# Editing an antibody against a Legionella BON domain-containing protein

Target, a Legionella BON domain-containing protein (possibly one domain of it): MKKLCIPLLSLSLLAGCQSMSGFNSYGQSFAVNGDEQISNAVRTSFSENEILADAPIQVSSDHGVVTLSGYVKKIRQADVAEQIASRVNGVKTVENRIIIRK

Starting antibody Fv: VH: QVQLVESGPGLVQPSQSLSITCTVSGFPFTKYGYHWVRQSPGKGLEWLGVIGIDGSTIYNAAFISRLSITKDNSKSQVFFKMNSLQPNDTAVYYCDREDQYVAVIDYWGQGTLVTVSA VL: DVLMTQSPLSLPVSLGDQASISCRSSQTLLDSKGDSLVEWYLQKPGQSPKLLIYKASHEDYGVPDRFSGSGSGTDFTLKISRVEAEDLGVYYCFQSRHLPLTFGGGTKLEIK

Computed backbone of the complex, before any changes:
Amino acid sequence: MKKLCIPLLSLSLLAGCQSMSGFNSYGQSFAVNGDEQISNAVRTSFSENEILADAPIQVSSDHGVVTLSGYVKKIRQADVAEQIASRVNGVKTVENRIIIRK
Amino acid sequence: QVQLVESGPGLVQPSQSLSITCTVSGFPFTKYGYHWVRQSPGKGLEWLGVIGIDGSTIYNAAFISRLSITKDNSKSQVFFKMNSLQPNDTAVYYCDREDQYVAVIDYWGQGTLVTVSA
Amino acid sequence: DVLMTQSPLSLPVSLGDQASISCRSSQTLLDSKGDSLVEWYLQKPGQSPKLLIYKASHEDYGVPDRFSGSGSGTDFTLKISRVEAEDLGVYYCFQSRHLPLTFGGGTKLEIK
């Protein structure tokens, strides 16, 4: 039995399975800024999502451990943010510290 | 605007096959999974099966011998086929979207009534 | 199959009342991450169901703040702090932890 991915009971096959895009280029000399590149990619992905684009979510990365913080009005925003961040190339884990403030 | 519109035959004779087409608009079809659910007065809401983003399927074991779910990404359409209908298969049939991030059914289609004559 | 039992079957209210709807499962709905895989849907008359709550207590985007979900494992509750006319209809709980996925029988929220 393999597997790289475990489908959830709700059968979404995107849960972490497709985060492995081996992307290296000359620009990766910014590996000194690998965490900054990760943080920027996460922020860009948030700006492209309809419910996250204007949400005040703070992003930091430390050796691929991404911490999400700040405030959102709805918990779905925090849940979607965690899932999007976990799929960014270079992210090892996501620590979701977003506060729901209605 | 998110829309899922089921188009089916309305009336089906006993022992015949049912085919329903779900046409999707207002969102990227290929980024979501699709469930089929039916609603009848006698049995309430019943989950029938799902087709995932990658085209893999899981069916409710009670229906697996007569049920097929497929899709066409180029047409933004999901297809539901069920064989050997009987009068107790009379229901409203829904095509439902599963979100790519939180893995939940977050939008239901309009539903289409299918009546199997007695 | 997991049986989802809702109570009450009918809940008459006046506008502005608090409402509380119960759902119990025949098996635990906890996943390995500690989430309870329970959704709540509202079906207004003549409409398709709409998502309100997922993971027992997580409000969907755009759902009014007066809705809240609670519970873990096998016992779940949906609360409406102040019922409005647009809240009337049939509420369903749904579990996505075990195959086949199953719904509760519904609770009709209606005016006294």
């Amino acid at each position: 039995m393999k597997k790289l991915c475990i489908p959830l009971l709700s059968l979404s096959l995107l849960a972490g399975c497709q985060s492995m895009s081996g992307f290296n280029s000359y620009g990766q000399s910014f590996a000194v800024n690998g965490d900054e590149q990760i943080s920027n990619a996460v922020r860009t992905s948030f700006s492209e999502n309809e419910i996250l684009a204007d949400a005040p979510i703070q992003v930091s990365s430390d050796h691929g451990v991404v911490t999400l913080s700040g405030y959102v009005k709805k918990i779905r925003q925090a849940d979607v943010a965690e899932q999007i961040a976990s799929r960014v190339n270079g992210v090892k884990t996501v620590e979701n510290r977003i506060i729901i403030r209605k | 605007q998110v829309q899922l519109v089921e188009s089916g035959p309305g009336l089906v004779q006993p022992s015949q096959s049912l085919s329903i087409t779900c046409t999707v608009s207002g969102f990227p079809f290929t980024k979501y999974g699709y469930h089929w659910v039916r609603q009848s007065p006698g049995k309430g809401l019943e989950w029938l099966g799902v087709i995932g983003i990658d085209g893999s399927t899981i069916y409710n074991a009670a229906f697996i011998s007569r049920l097929s779910i497929t899709k066409d990404n180029s047409k933004s359409q999901v297809f539901f086929k069920m064989n050997s209908l009987q009068p107790n298969d009379t229901a409203v049939y829904y095509c439902d979207r599963e979100d790519q991030y939180v893995a939940v059914i977050d939008y239901w289609g309009q539903g289409t009534l299918v009546t199997v004559s007695a | 199959d997991v049986l989802m039992t809702q109570s009450p079957l009918s809940l008459p209210v006046s506008l502005g009342d608090q409402a509380s709807i119960s759902c119990r499962s025949s098996q635990t709905l906890l996943d390995s991450k500690g989430d309870s895989l329970v959704e709540w849907y509202l079906q207004k008359p003549g409409q398709s169901p709409k998502l309100l709550i997922y993971k027992a207590s997580h409000e969907d985007y755009g759902v009014p703040d007066r809705f809240s979900g609670s519970g873990s494992g096998t016992d779940f509750t949906l609360k409406i702090s102040r019922v409005e006319a647009e809240d009337l209809g049939v509420y369903y709980c749904f579990q996505s932890r075990h195959l086949p996925l199953t719904f509760g029988g519904g609770t009709k929220l209606e005016i006294k």

The site centres on a target helix bearing Ile75, Arg76, Asp79 and Arg87, flanked by Lys74, Lys102 and leucines near the N-terminus. The antibody meets it mainly through CDR-H3, CDR-L2 and nearby VL framework. Antibody residues are marked VH or VL and numbered sequentially along each chain, not by an antibody scheme.

Nothing here has been assayed: every structure and every effect on binding is a model's prediction. Each mutant is built on, and compared with, the working design, meaning the best so far.

## VH V50Y

What is the likely effect of VH V50Y?

Result: Likely no real change in binding. Neither valine nor tyrosine at this CDR-H2 position makes steady contact with the target. The pose shifts, but the larger ring finds no partner, and the edit is dropped.

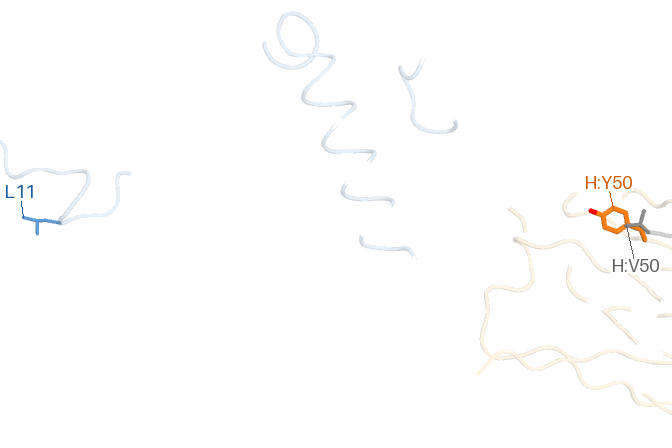
VH V50Y with target Leu11, showing the old side chain in gray, the new one in orange and target residues in blue. Here and below, any dashes link polar atoms that lie close in one sampled model; some don't hold up in repeat predictions, and the text doesn't count them.

## VL Y61H

How does the VL Y61H mutant stack up against the working design?

Result: Behind it in predicted binding. VL Tyr61, in CDR-L2, rests against target Ile51, Lys74 and Gln77. With histidine, no reliable pose emerges. A smaller, polar ring may cover this partly nonpolar patch less well. The edit is dropped.

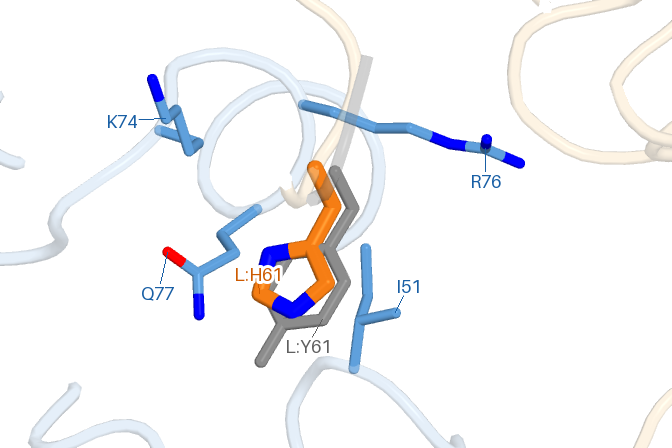
VL Y61H with target Ile51, Lys74, Arg76 and Gln77.

## VL D60V and L101V

After VL D60V and L101V, does the antibody attach better?

Result: No, it is predicted to attach far less well. VL Asp60 in CDR-L2 forms a salt bridge with target Arg76, while VL Leu101 in CDR-L3 leans on target Leu9. The mutant cannot be placed with confidence. Valine offers arginine no polar partner, a plausible cause, though this mutant cannot separate the edits. Neither is kept.

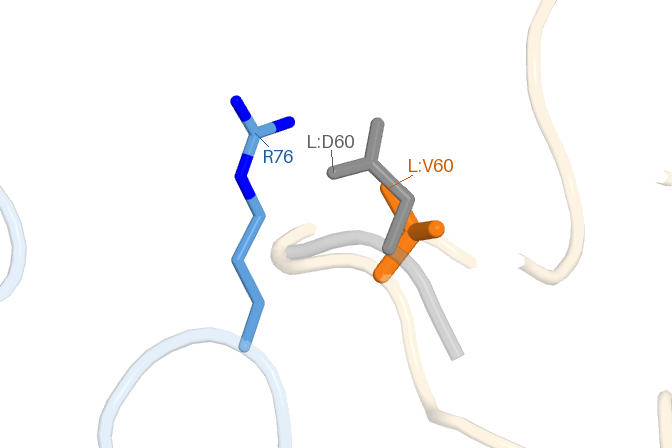
VL D60V with target Arg76, the mutant laid onto the earlier design's pose.

## VH G52W and VL R97F

Should we worry that VH G52W and VL R97F might harm binding?

Result: No, predicted binding stays about the same. VH position 52, in CDR-H2, has no steady contact before or after. In CDR-L3, VL Arg97 lies against target Leu9, a contact phenylalanine loses as the pose shifts. That contact seems dispensable, and neither edit is kept.

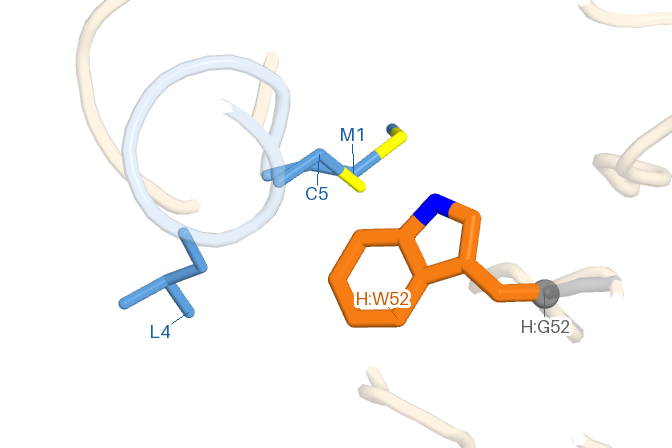
VH G52W with target Met1, Leu4 and Cys5, the old binder laid onto the new pose.

## VL Y61M

Would VL Y61M make binding worse or better?

Result: Far better, by prediction. Methionine keeps this CDR-L2 position's contacts with target Ile51, Lys74 and Gln77 and also reaches Arg76. The pose shifts, and VH Gln100 gains a hydrogen bond to target Arg87.

A flexible, nonpolar chain may fit among these side chains better than either the tyrosine or the histidine ring. This mutant becomes the working design.

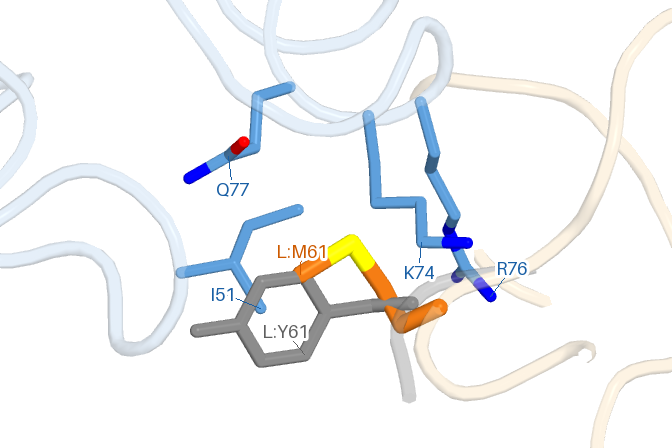
VL Y61M with target Ile51, Lys74, Arg76 and Gln77.

## VH Y32H, H35K, D99I and D106S

What is the likely effect of VH Y32H, H35K, D99I and D106S together?

Result: Likely a large loss in binding. The CDR-H1 positions, 32 and 35, have no steady contact either way. In CDR-H3, VH Asp99 and Asp106 both form salt bridges with target Arg76. Isoleucine only grazes it, serine loses touch, and the antibody adopts a different pose. Losing these charge partners is the likeliest explanation, although no edit is isolated. All are dropped.

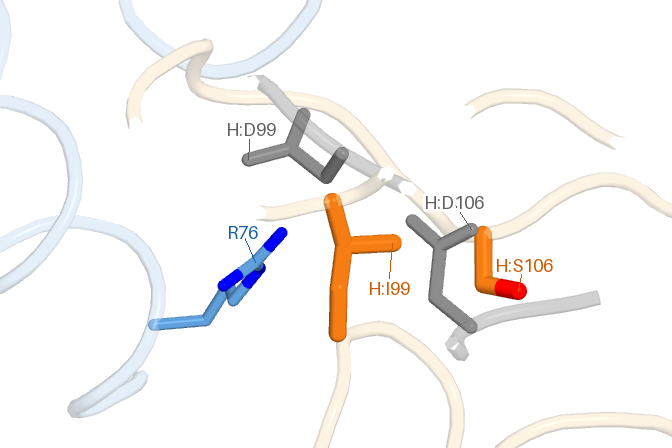
VH D99I and D106S with target Arg76.

## VL E59D

How does the VL E59D mutant compare with the working design?

Result: Roughly level in predicted binding. VL Glu59, in CDR-L2, pairs with target Lys102. In a shifted pose, the shorter aspartate pairs with both Lys74 and Lys102 and hydrogen-bonds to the backbone of target Ile75, while its own backbone bonds to that of Arg76. The richer contacts do not explain the flat outcome. The working design stays unchanged.

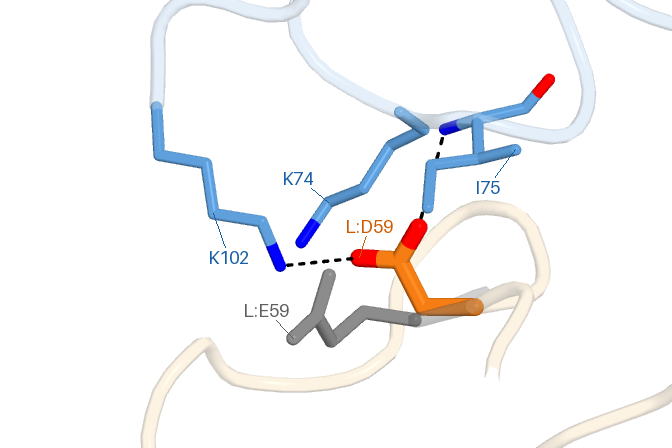
VL E59D with target Lys74, Ile75 and Lys102.

## VH G33M and H35N, VL S32I and H58W

With VH G33M and H35N plus VL S32I and H58W, does the antibody attach better?

Result: No, the model has it attaching far less well. In CDR-L2, VL His58 touches target Ile75 and hydrogen-bonds to Asp79; tryptophan touches both but loses the bond. VH Met33 in CDR-H1 newly reaches target Pro7, while VH position 35 and VL position 32 (CDR-L1) still lack steady contacts.

As the pose shifts, VH Val102 meets target Val80 and VL Lys55 pairs with target Asp79. The lost hydrogen bond may outweigh these gains, but any of the edits could be responsible. None is kept.

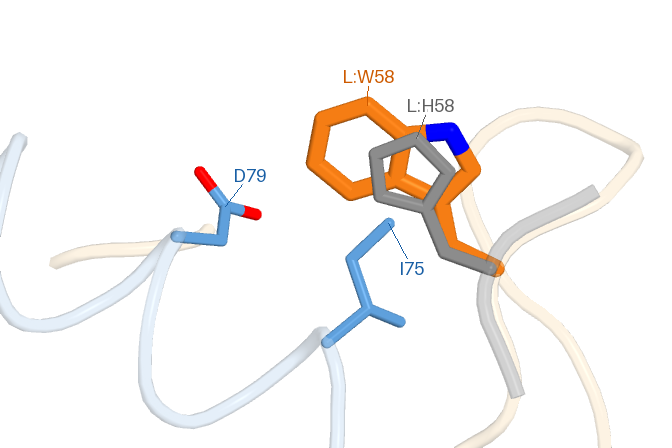
VL H58W with target Ile75 and Asp79.

## VH I53L

Is there reason to fear for binding with VH I53L?

Result: No, it is predicted to leave binding much as it is. VH Ile53 in CDR-H2 has no steady contact, whereas leucine reaches target Ser10 in a shifted pose. This peripheral touch apparently adds little, and the working design keeps isoleucine.

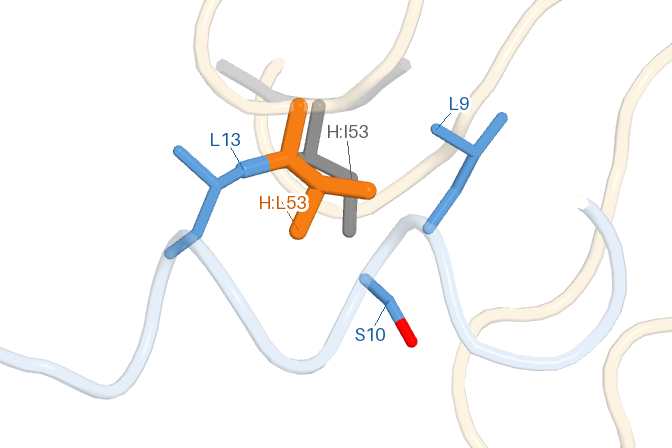
VH I53L with target Leu9, Ser10 and Leu13.

## VL D31W and D60L

Would VL D31W and D60L make binding worse or better?

Result: Far worse, by prediction. VL Asp31 in CDR-L1 has no steady target contact, but VL Asp60 pairs with target Arg76. The mutant yields no trustworthy pose. As with valine, a nonpolar side chain beside that arginine is the suspect, though the tryptophan may contribute. Both edits are dropped.

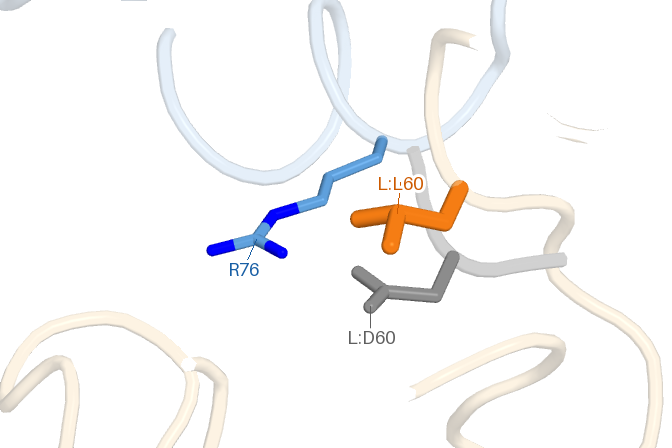
VL D60L with target Arg76.

## VH I51M, S56D and Q100F, VL D60L

What is the likely effect of VH I51M, S56D and Q100F with VL D60L?

Result: Likely a large loss in binding. In CDR-H2, VH Ile51 has no steady contact and VH Ser56 only brushes target Pro7. VH Gln100 in CDR-H3 makes backbone hydrogen bonds with target Ser12 and Arg87, plus a side-chain bond to Arg87.

The model cannot settle on a pose. Phenylalanine cannot make that side-chain bond, and VL Leu60 again removes a salt bridge to target Arg76, so either could matter. Nothing is carried forward.

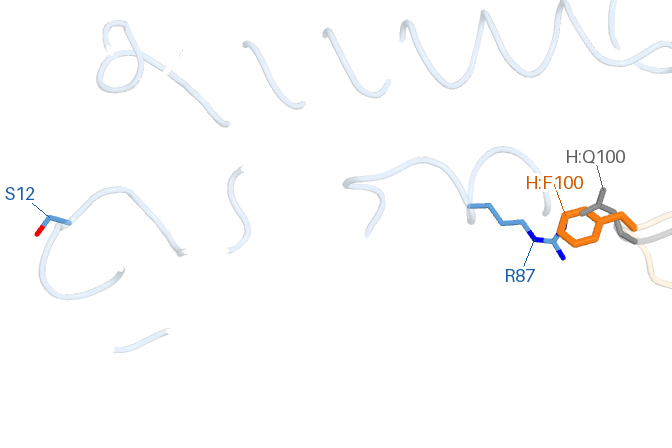
VH Q100F with target Ser12 and Arg87.

## VL Y54F and E59D

How does the mutant with VL Y54F and E59D stack up against the working design?

Result: Ahead of it in predicted binding. VL Tyr54, a framework residue, lies against target Arg76 and Asp79, hydrogen-bonding to Asp79 and the Arg76 backbone. Phenylalanine keeps the ring contacts without those bonds. The pose shifts, and VL Asp59 again engages target Lys74, Lys102 and the nearby backbone.

Since E59D alone is level, Y54F makes the difference, by itself or in partnership with it. Perhaps the hydroxyl costs more to bury than its bonds repay. Both edits enter the working design.

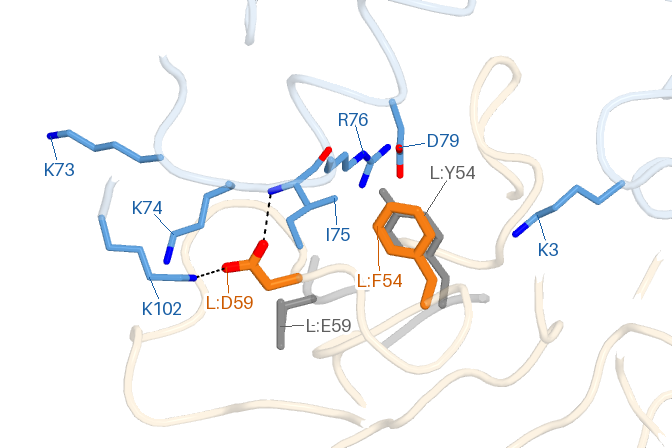
VL E59D and Y54F with target Lys3, Lys73, Lys74, Ile75, Arg76, Asp79 and Lys102.

## VH I53M and V102W

After VH I53M and V102W, does the antibody attach better?

Result: No, far weaker attachment is predicted. VH Ile53 has no steady contact, while VH Val102 in CDR-H3 just skims target Arg76, Asp79 and Val80. No dependable pose is found for the mutant. Tryptophan may be too bulky so close to the helix, though the methionine is not ruled out. Both are dropped.

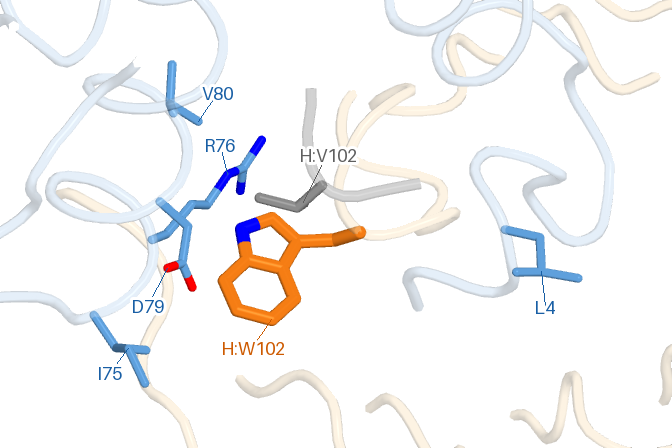
VH V102W with target Leu4, Ile75, Arg76, Asp79 and Val80.

## VH I53L, I58K and A103S, VL D60N

Should we worry that VH I53L, I58K and A103S with VL D60N might harm binding?

Result: No, they are predicted to improve it. VL Asn60 replaces the salt bridge to target Arg76 with a hydrogen bond. In CDR-H2, VH Leu53 has no steady contact, and the faint contacts of VH position 58 move from target Leu8 and Leu9 to Ile6 and Leu11. In CDR-H3, VH Ser103 brushes target Leu9, Ser10 and Ser12, where alanine brushed Leu11.

The pose shifts: VH Arg97 gains a salt bridge with target Glu50, VH Val102 settles against target Asp79, and VH Glu98 leaves target Ser10. No single edit earns the credit, but VL position 60 seems to need polarity more than charge. This mutant becomes the working design.

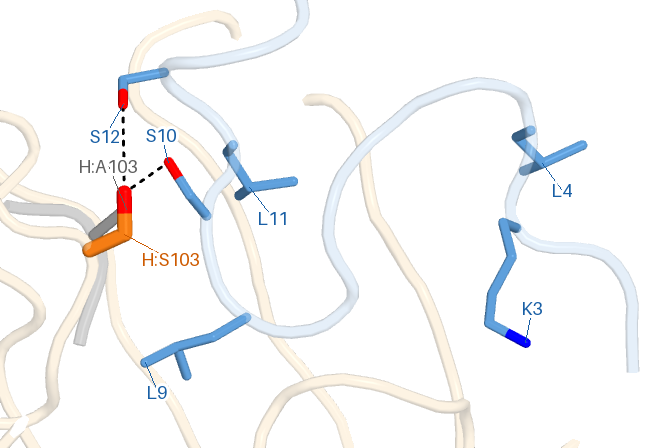
VH A103S with target Lys3, Leu4, Leu9, Ser10, Leu11 and Ser12.

## VL L101V

Would VL L101V alone make binding worse or better?

Result: Neither, by prediction. VL Leu101 in CDR-L3 now has no steady contact, and valine only grazes target Leu9. This tolerance points to D60V as the trouble in their earlier pairing, although the background has changed. The edit is not kept.

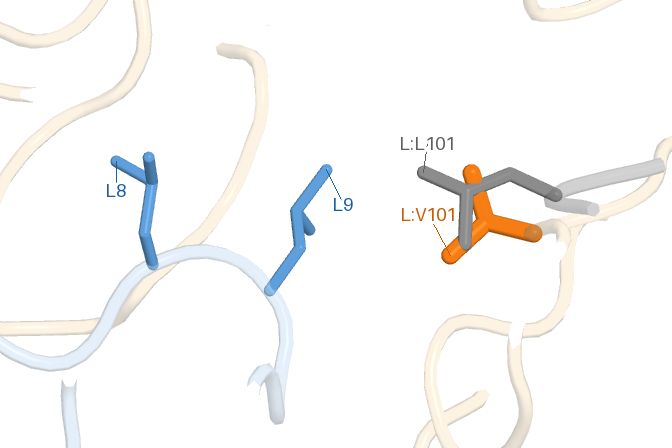
VL L101V with target Leu8 and Leu9.

## VH S103W, VL D59M, H98Q and P100V

What is the likely effect of VH S103W with VL D59M, H98Q and P100V?

Result: Likely a large loss in binding. VL Asp59 pairs with target Lys74 and Lys102, which methionine cannot do. VH Ser103 lightly touches the target's N-terminal stretch, where tryptophan might crowd it. VL His98 and Pro100, in CDR-L3, have no steady contacts. With no reliable pose and several edits at once, the cause remains uncertain. All are dropped.

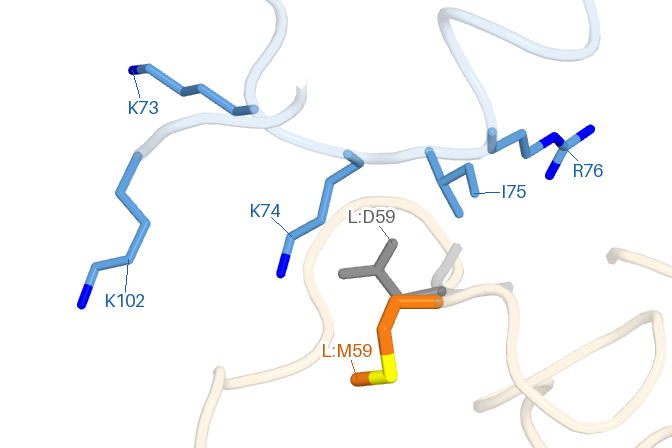
VL D59M with target Lys73, Lys74, Ile75, Arg76 and Lys102.

## What this target wants from a binder

The best design carries VH I53L, I58K and A103S with VL Y54F, E59D, D60N and Y61M. Its interface is modelled with confidence, and it is predicted to bind far better than the start.

Final sequences: VH: QVQLVESGPGLVQPSQSLSITCTVSGFPFTKYGYHWVRQSPGKGLEWLGVIGLDGSTKYNAAFISRLSITKDNSKSQVFFKMNSLQPNDTAVYYCDREDQYVSVIDYWGQGTLVTVSA VL: DVLMTQSPLSLPVSLGDQASISCRSSQTLLDSKGDSLVEWYLQKPGQSPKLLIFKASHDNMGVPDRFSGSGSGTDFTLKISRVEAEDLGVYYCFQSRHLPLTFGGGTKLEIK

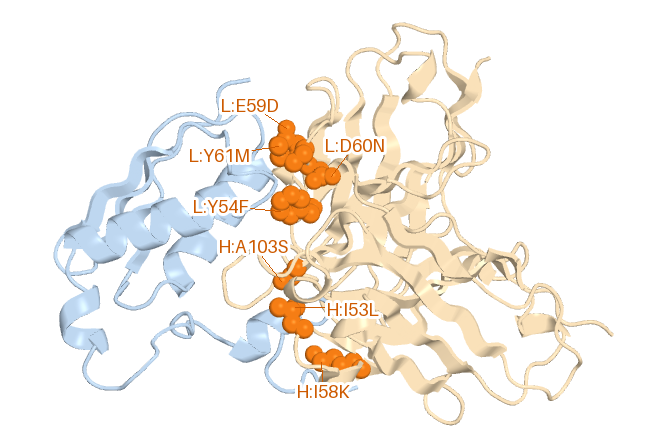
The final complex, with the target pale blue, the binder pale orange and side chains that differ from the start as orange spheres.

The predictions favor surrounding target Arg76 with polar partners: acids at VH 99 and 106, and asparagine or aspartate at VL 60. They also favor acids at VL 59 and 65, facing target Lys74 and Lys102.

For close packing, they favor flexible methionine at VL 61, against target Ile51, Lys74, Arg76 and Gln77, and phenylalanine at VL 54, at least alongside VL Asp59. The best design retains VH Tyr101 along target Val80, Gln83, Ile84 and Arg87, and hydrogen bonds from VH Gln100 to target Arg87 and VL His58 to target Asp79. VH Arg97 pairs with target Glu50.

The predictions disfavor histidine at VL 61. On the weaker evidence of combined edits, they also disfavor nonpolar replacements for the partners of the target's arginines and lysines, and tryptophan at VL 58, VH 102 or VH 103. Edits confined to the fringe near the target's N-terminus make little predicted difference.